Target, a thioesterase from Oceanospirillaceae: MALFQMEFHPRWSDLDPNQHLRHTAYNDLATQVRFTFLQEHGFSQERFMELGIGAVLFREETTFRKEIGMSDTFLVDFDVVDLSKTGKRWKFAHNFWLIRETEDGSEQKIKAATVSVEGSWINLSTRKFTSPPPELLTLFQSLTA

Starting minibinder: GRSYLVESYVYDEEEGRLVADGYAAGSDDGSVFFEAEPEELTIPARIDEDGLFVSLDPNFDIAYDKEDNEYSIYLNL

In silico complex, binder last:
């Protein structure tokens, strides 16, 4: 299974006074990764507007394990953790991986944080909760294994 | 209108009321992406012949999704 992920380097605007990635930046980066994943698979914001389908976020949770500093390179991934049978309800997760070189020159990934989100799709005209487009549901189902 | 996804509920049979806890998505500002708020909602309701809740308040519709085994409540204003 291929995981979707994006590489980041902290920006000065993302740092707290202790020179670590600020806690609010985690949700922002996770959101960017999620939107980029959807857009790369044909589901841009414009496409969702044309389909008349939106997303409602119910809950966000961030678990912090290790600080991310200005000199770090890190990856943020996208994972489908849970779906209801119709795909109407969903739970996504984003792991934050620090990339560091070991003494022997190999690459090491260290889990620094996890952002979890859950919510539902909604029909924008009827305001009823709904399943995602069939193509998108199939895509998400392929990622839950 | 407001759309409410039911996470859990209690039915008060003596008073004929459904007390639902869930998430409310109420804003219609033209956005594709919304943030919901947790909300408790109490609706006068009865149980039909199939064992499903039916709203007795004409401003609310109770919908059941049998595939997900989940209720939703919709405000009809």
């Amino acid at each position: 299974m291929a995981l979707f992920q994006m590489e980041f380097h902290p920006r000065w605007s993302d740092l707290d006074p202790n020179q670590h990635l600020r806690h609010t930046a985690y949700n922002d980066l996770a959101t960017q990764v999620r939107f980029t994943f959807l857009q790369e698979h044909g589901f841009s914001q414009e496409r969702f507007m044309e389909l008349g389908i939106g997303a409602v976020l119910f809950r966000e949770e961030t678990t912090f394990r290790k600080e991310i500093g200005m000199s770090d390179t890190f990856l943020v991934d996208f994972d489908v953790v849970d779906l209801s049978k119709t795909g109407k309800r969903w739970k996504f997760a984003h792991n934050f991986w620090l990339i560091r070189e070991t003494e022997d020159g190999s690459e090491q990934k260290i889990k620094a944080a996890t952002v979890s989100v859950e919510g539902s799709w909604i029909n924008l005209s009827t305001r009823k909760f709904t399943s995602p487009p069939p193509e998108l549901l199939t895509l998400f189902q392929s990622l839950t294994a | 209108g407001r759309s409410y996804l039911v996470e859990s509920y209690v039915y008060d049979e003596e008073e004929g009321r459904l007390v639902a806890d869930g998430y409310a998505a109420g804003s219609d500002d033209g956005s594709v992406f919304f943030e919901a708020e947790p909300e408790e909602l109490t609706i006068p309701a009865r149980i039909d012949e199939d064992g499903l809740f039916v709203s007795l308040d004409p401003n609310f519709d109770i919908a059941y999704d049998k595939e997900d085994n989940e209720y939703s409540i919709y405000l009809n204003l």

All structures and binding outcomes described here were computed with a model, and none was measured.

## Variant 1: A25→V

A25, in the binder's second strand, lay against target V56 and made a backbone hydrogen bond to target R127. In the model, binding after A25→V moved upward relative to the starting design. V25 kept the contact with V56 and also reached target I122 and F129, which suggests that the branched side chain filled a hydrophobic space left open by alanine. The gain came even though neither position 25 nor binder G26 still bonded to R127, and binder V32 lost its contacts with target M49 and A55. This variant became the current lead.

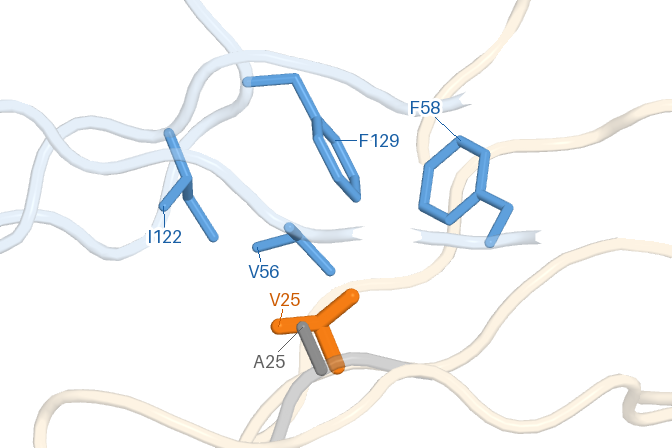
A25→V beside target V56, F58, I122 and F129, with the old side chain in gray, the new one in orange and target residues in blue. These views use one predicted model apiece and draw its polar contacts as dashes; some don't hold up in repeat predictions, and the text doesn't count them.

## Variant 2: Y4→R/Y23→F

Binder Y4, in the first strand, only grazed target F129, while Y23, in the second, rested on target F58. This variant was predicted to bind far less tightly than the current lead. The model could not place it confidently, leaving no new contacts to interpret. Phenylalanine preserves the ring at position 23, so the charged arginine was perhaps the more disruptive change, but the two were not separated. Neither was kept.

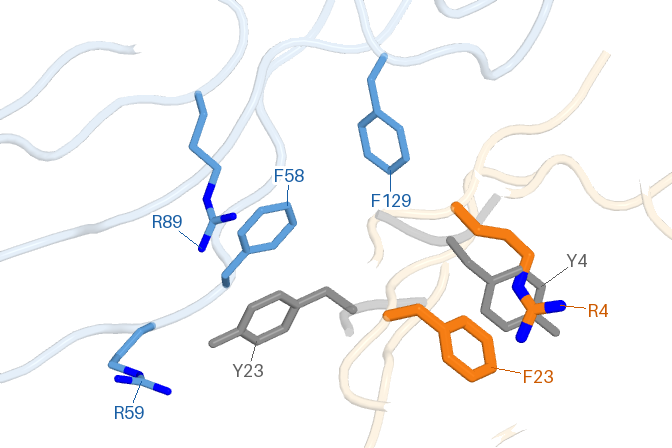
Y4→R/Y23→F laid onto the earlier design's pose, with target F58, R59, R89 and F129.

## Variant 3: L5→S/V32→I

L5, in the binder's first strand, sat against target F58, R89 and F129, and the loop residue V32 touched target L124. For the L5→S/V32→I variant, computed binding was much worse, and no reliable pose emerged. A small, polar serine would probably leave the two target rings poorly covered, although the extra bulk at position 32 may also have contributed. Both changes were dropped.

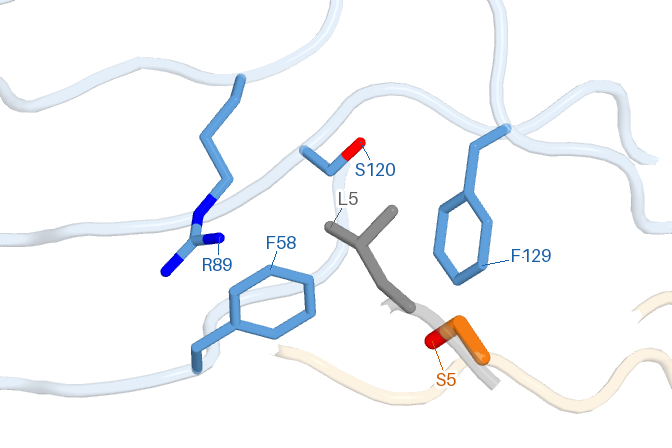
L5→S laid onto the earlier design's pose, with target F58, R89, S120 and F129.

## Variant 4: D68→W

The binder's loop residue D68 hydrogen-bonded to target S84 and T86 and to the backbone of K85 and T86. It also lay against T86 and formed a salt bridge with target K88. The predicted effect of D68→W was that binding became much weaker, and the variant's placement was uncertain. A compact carboxylate can accept several hydrogen bonds from a loop like this one, whereas a bulky, neutral indole would be expected to lose both those bonds and the charge pairing. D68 was retained.

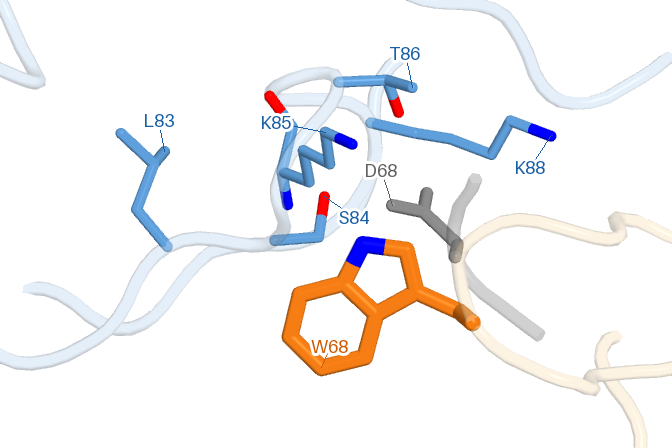
D68→W near target L83, S84, K85, T86 and K88.

## Variant 5: G1→I/V25→G

G1, at the binder's N terminus, made only marginal contact with target R127, while V25 lay against target V56, I122 and F129. According to the model, binding after G1→I/V25→G fell steeply, with no dependable pose. Glycine removes the side chain that had improved the prediction in variant 1 and tends to destabilize strands. That made it the more plausible cause, though G1→I was not tested alone. The current lead was unchanged.

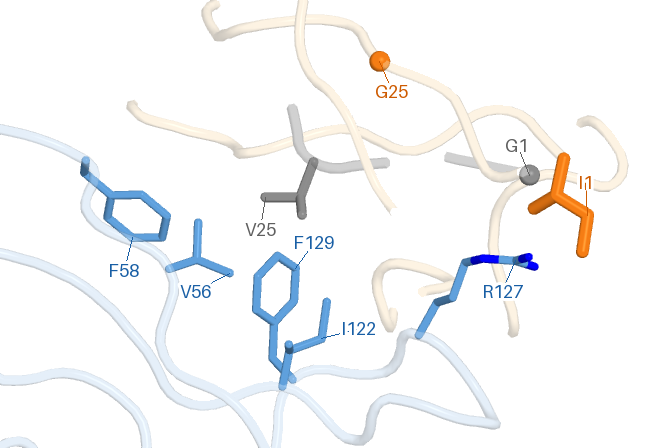
G1→I/V25→G laid onto the earlier design's pose, with target V56, F58, I122, R127 and F129.

## Variant 6: D68→A/Y74→W

Binder D68 engaged target S84, K85, T86 and K88. Y74, in the binder's seventh strand, rested on target K128 and F129 and hydrogen-bonded to the F129 backbone. The double variant was predicted to bind far more weakly than the current lead and could not be positioned with confidence. As in variant 4, the carboxylate at position 68 was gone, this time without added bulk there. Tryptophan also lacks the tyrosine hydroxyl, so either change could have been responsible. Neither was carried forward.

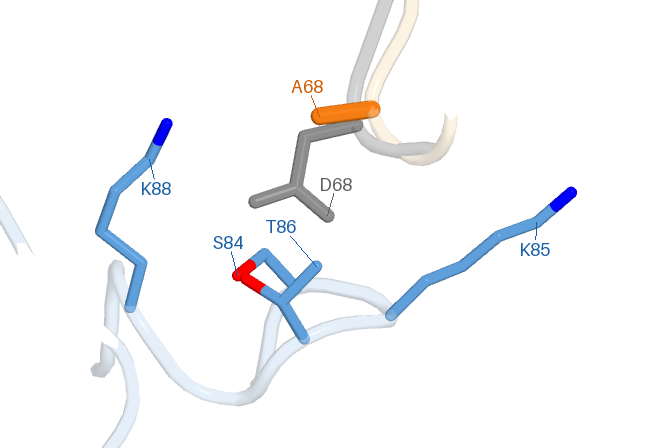
D68→A laid onto the earlier design's pose, with target S84, K85, T86 and K88.

## Variant 7: F33→K

In the current lead, F33 of the binder's third strand only brushed target A55 and V56. For the F33→K variant, modelled binding was far worse, and no pose was well defined. Such light contacts did not explain the loss. In the starting design, however, F33 had lain against target F35, Q45, F48 and A55, a largely nonpolar surface that would probably suit a charged lysine poorly. F33 was retained.

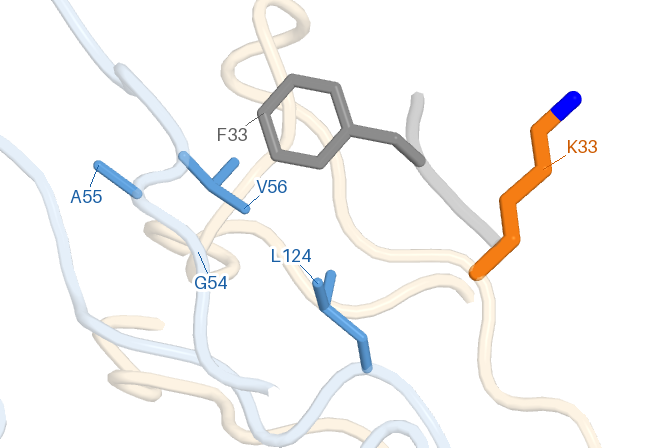
F33→K laid onto the earlier design's pose, with target G54, A55, V56 and L124.

## Variant 8: D50→N

D50, in a binder loop, had no consistent contact with the target. The predicted effect of D50→N was that binding became neither stronger nor weaker. N50 likewise stayed clear of the target, which probably explains why removing the charge mattered little. Elsewhere, binder V32 regained contact with target M49, and the backbones of binder V32 and F34 bonded to that of target A55, without evident benefit. The change was not kept.

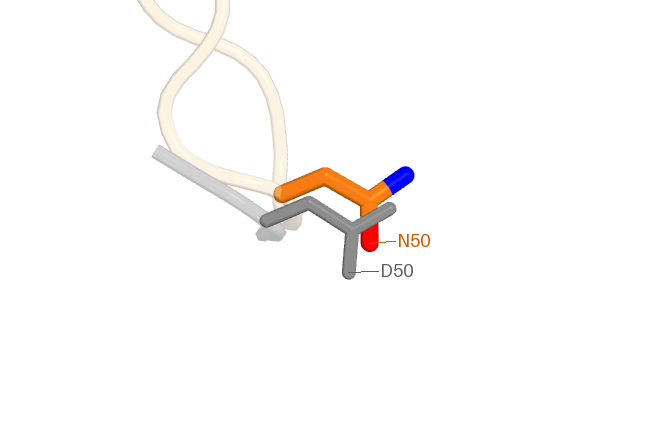
D50→N, with no target residue close enough to be drawn.

## Variant 9: V25→I

Binder V25 occupied the hydrophobic patch formed by target V56, I122 and F129. In the model, binding after V25→I moved downward relative to the current lead. I25 still touched V56 and F129 but no longer I122, and the binder's pose shifted. Together with the alanine and glycine results, this suggested a site with limited room, where one carbon beyond valine was enough to displace the binder. V25 stayed.

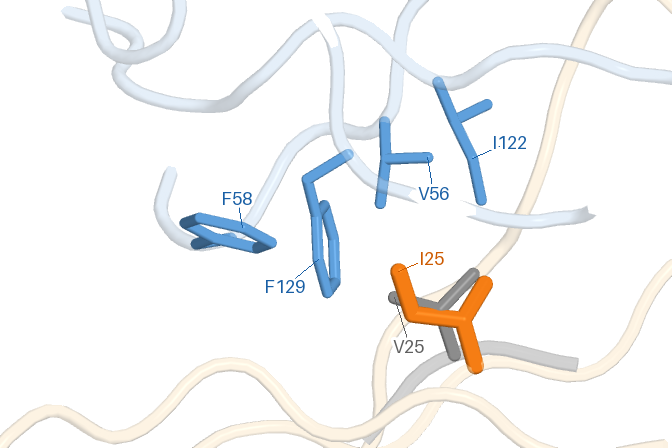
V25→I beside target V56, F58, I122 and F129.

## Variant 10: D65→E

D65, in the binder's sixth strand, formed a salt bridge with target K88. The D65→E variant was predicted to bind much less tightly than the current lead, and the model found no convincing pose for it. Because the charge was conserved, the extra methylene may have misplaced the carboxylate near K88, which binder D68 and E70 also engaged in the starting design. The change was discarded.

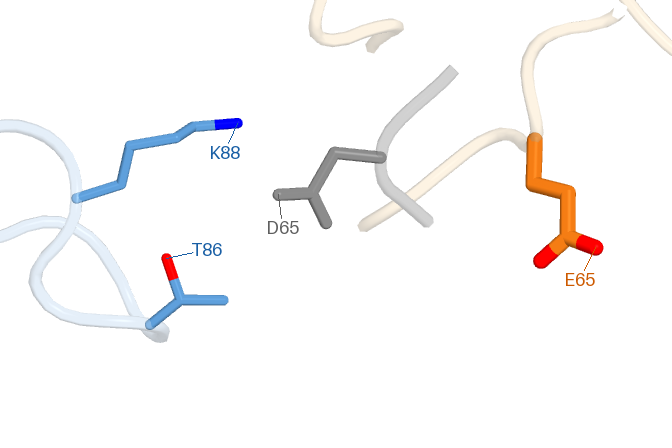
D65→E laid onto the earlier design's pose, with target T86 and K88.

## Variant 11: F34→M

F34, in the binder's third strand, made only slight contact with target V56 in the current lead. For the F34→M variant, computed binding was better. M34 settled against target G54 and V56, and its backbone hydrogen-bonded to that of target L57. Methionine is hydrophobic but slimmer and more flexible than phenylalanine, and it may have let the two strands pair more closely. This variant, carrying A25→V/F34→M, became the current lead.

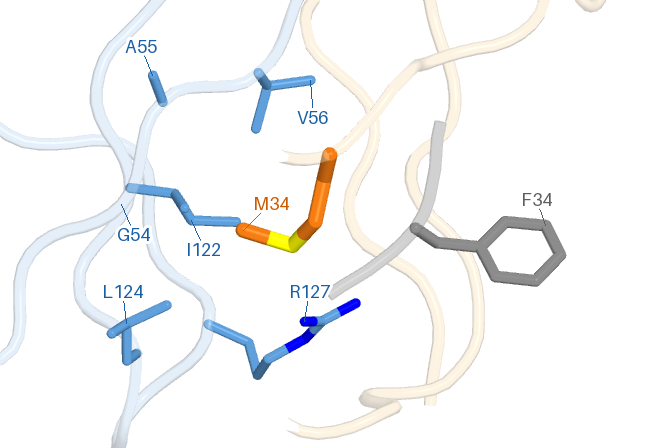
F34→M with the old binder laid onto the new pose, beside target G54, A55, V56, I122, L124 and R127.

## Variant 12: G30→N/D61→E

Neither G30, in a binder loop, nor D61, in the sixth strand, touched the target consistently. The predicted effect of G30→N/D61→E was that binding became stronger. E61 formed a salt bridge with target K128, while N30 just grazed target M49. Further contacts appeared between binder V32 and target Q45, binder E35 and target L57, and binder L77 and target R127. The longer reach of glutamate offered a plausible explanation, but neither change was tested alone. Both were carried into the current lead.

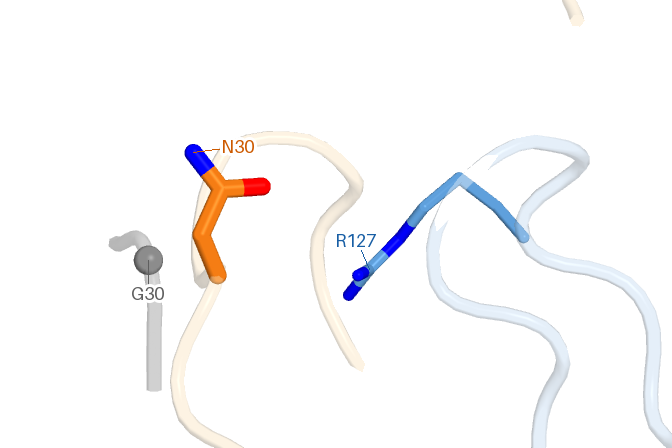
G30→N shown with target R127.

## Variant 13: S31→G/V32→L

In the binder loop before the third strand, S31 lightly touched target L124. V32 lay against target Q45, F48 and M49 and made a backbone hydrogen bond with target A55. According to the model, binding after S31→G/V32→L dropped sharply. L32 now faced target I122 and R127, and G31 brushed R127. Binder M34 gained target F58 but lost G54 and a backbone bond to A55, and binder G26 lost a bond to R127. A larger side chain, a more flexible backbone or both had apparently pulled the loop away from the target helix. Neither change was kept.

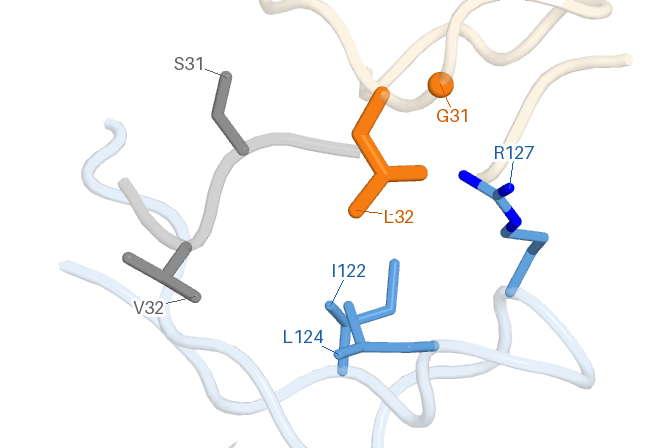
S31→G/V32→L with the old binder laid onto the new pose, beside target I122, L124 and R127.

## Variant 14: L5→F/Y23→F

Binder L5 contacted target F58, R89 and F129, while Y23 rested on F58 and hydrogen-bonded to target R59. This variant was predicted to bind about as tightly as the current lead. F5 touched the same three residues, and F23 kept F58 but lost the bond to R59. Unless the two effects cancelled, position 5 accepted either large hydrophobic side chain and the Y23 hydroxyl was dispensable. That would also point to Y4→R as the problem in variant 2, albeit on a different background. The current lead was retained.

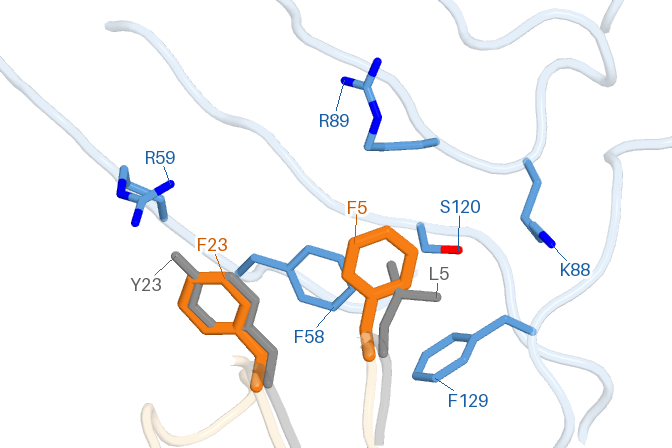
L5→F/Y23→F beside target F58, R59, K88, R89, S120 and F129.

## Variant 15: E7→M/E61→M

E7, in the binder's first strand, formed a salt bridge with target R59, and binder E61 formed another with target K128. For the E7→M/E61→M variant, modelled binding was far worse, and no trustworthy pose was obtained. Methionine has roughly the length of glutamate but no charge, so the loss of both ion pairs was a reasonable explanation, with the share of each unknown. Both glutamates stayed.

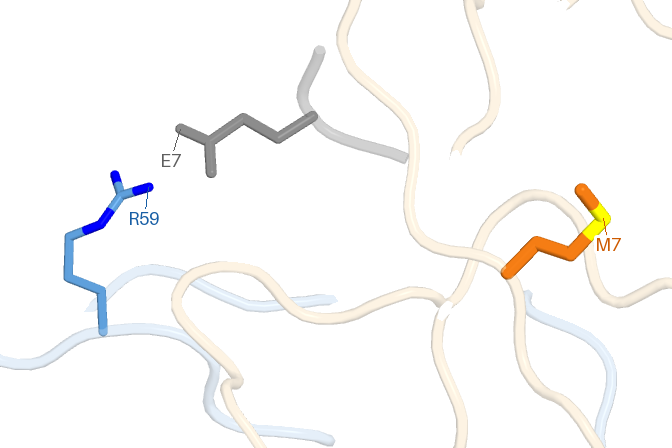
E7→M laid onto the earlier design's pose, with target R59.

## Variant 16: D65→N

Binder D65 was still paired with target K88 through a salt bridge. The predicted effect of D65→N was that binding became weaker. N65 only skimmed target T86 and K88, and the salt bridge was lost. Asparagine keeps the shape without the charge, while glutamate had kept the charge without the shape, so this position appeared to need both. The change was not adopted.

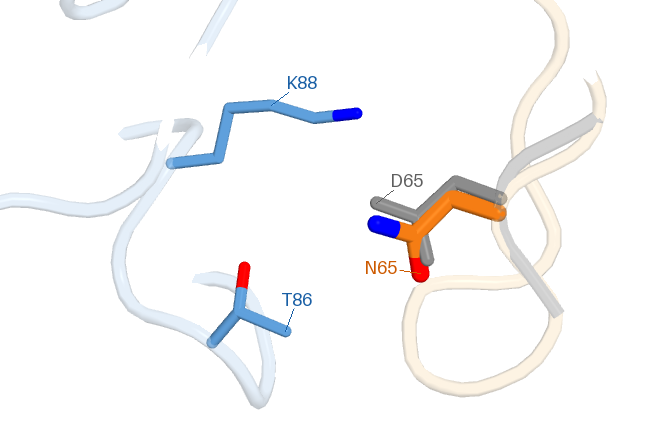
D65→N beside target T86 and K88.

## Final design

The best design overall was variant 12, which differed from the start by A25→V/G30→N/F34→M/D61→E. It was predicted to bind far better than the starting design, and its interface was modelled with confidence.

Final sequence: GRSYLVESYVYDEEEGRLVADGYAVGSDDNSVFMEAEPEELTIPARIDEDGLFVSLDPNFEIAYDKEDNEYSIYLNL

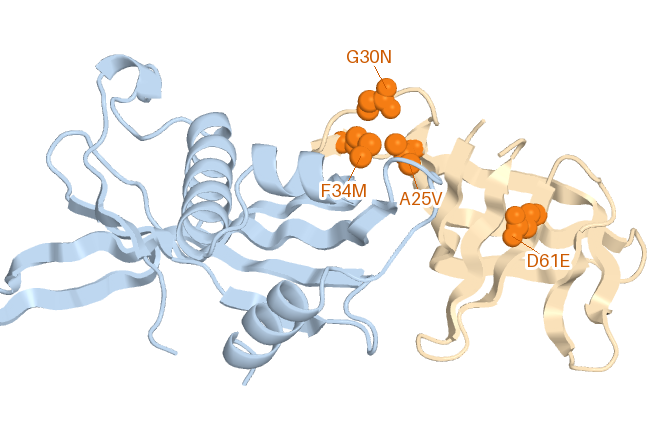
The whole final complex, with the target in pale blue, the binder in pale orange and the side chains that differ from the start as orange spheres.

The predictions favored a closely fitted hydrophobic center, with binder residues 32, 34 and 36 pairing backbone to backbone with target A55 and L57. Over target V56, valine did best at binder position 25, and methionine outperformed phenylalanine at 34. Binder V32 and F33 covered the target's helical surface around Q45. Target F58 and F129 were met by leucine or phenylalanine at binder position 5, with an aromatic ring at 23 on F58 and Y74 on F129.

Around this center, the predictions favored acidic binder side chains facing the target's basic ones: E7 at R59, E61 at K128, D65 at K88 and E70 at K88 and R89, with D68 bonded to the target's S84–T86 loop. The clearest things to avoid were replacing D68, lengthening or neutralizing D65, enlarging V25 and placing lysine at 33. The predictions also disfavored serine at 5, glycine at 25, larger residues at 32 and removal of the charges at 7 and 61, although each of these was tested only alongside another change.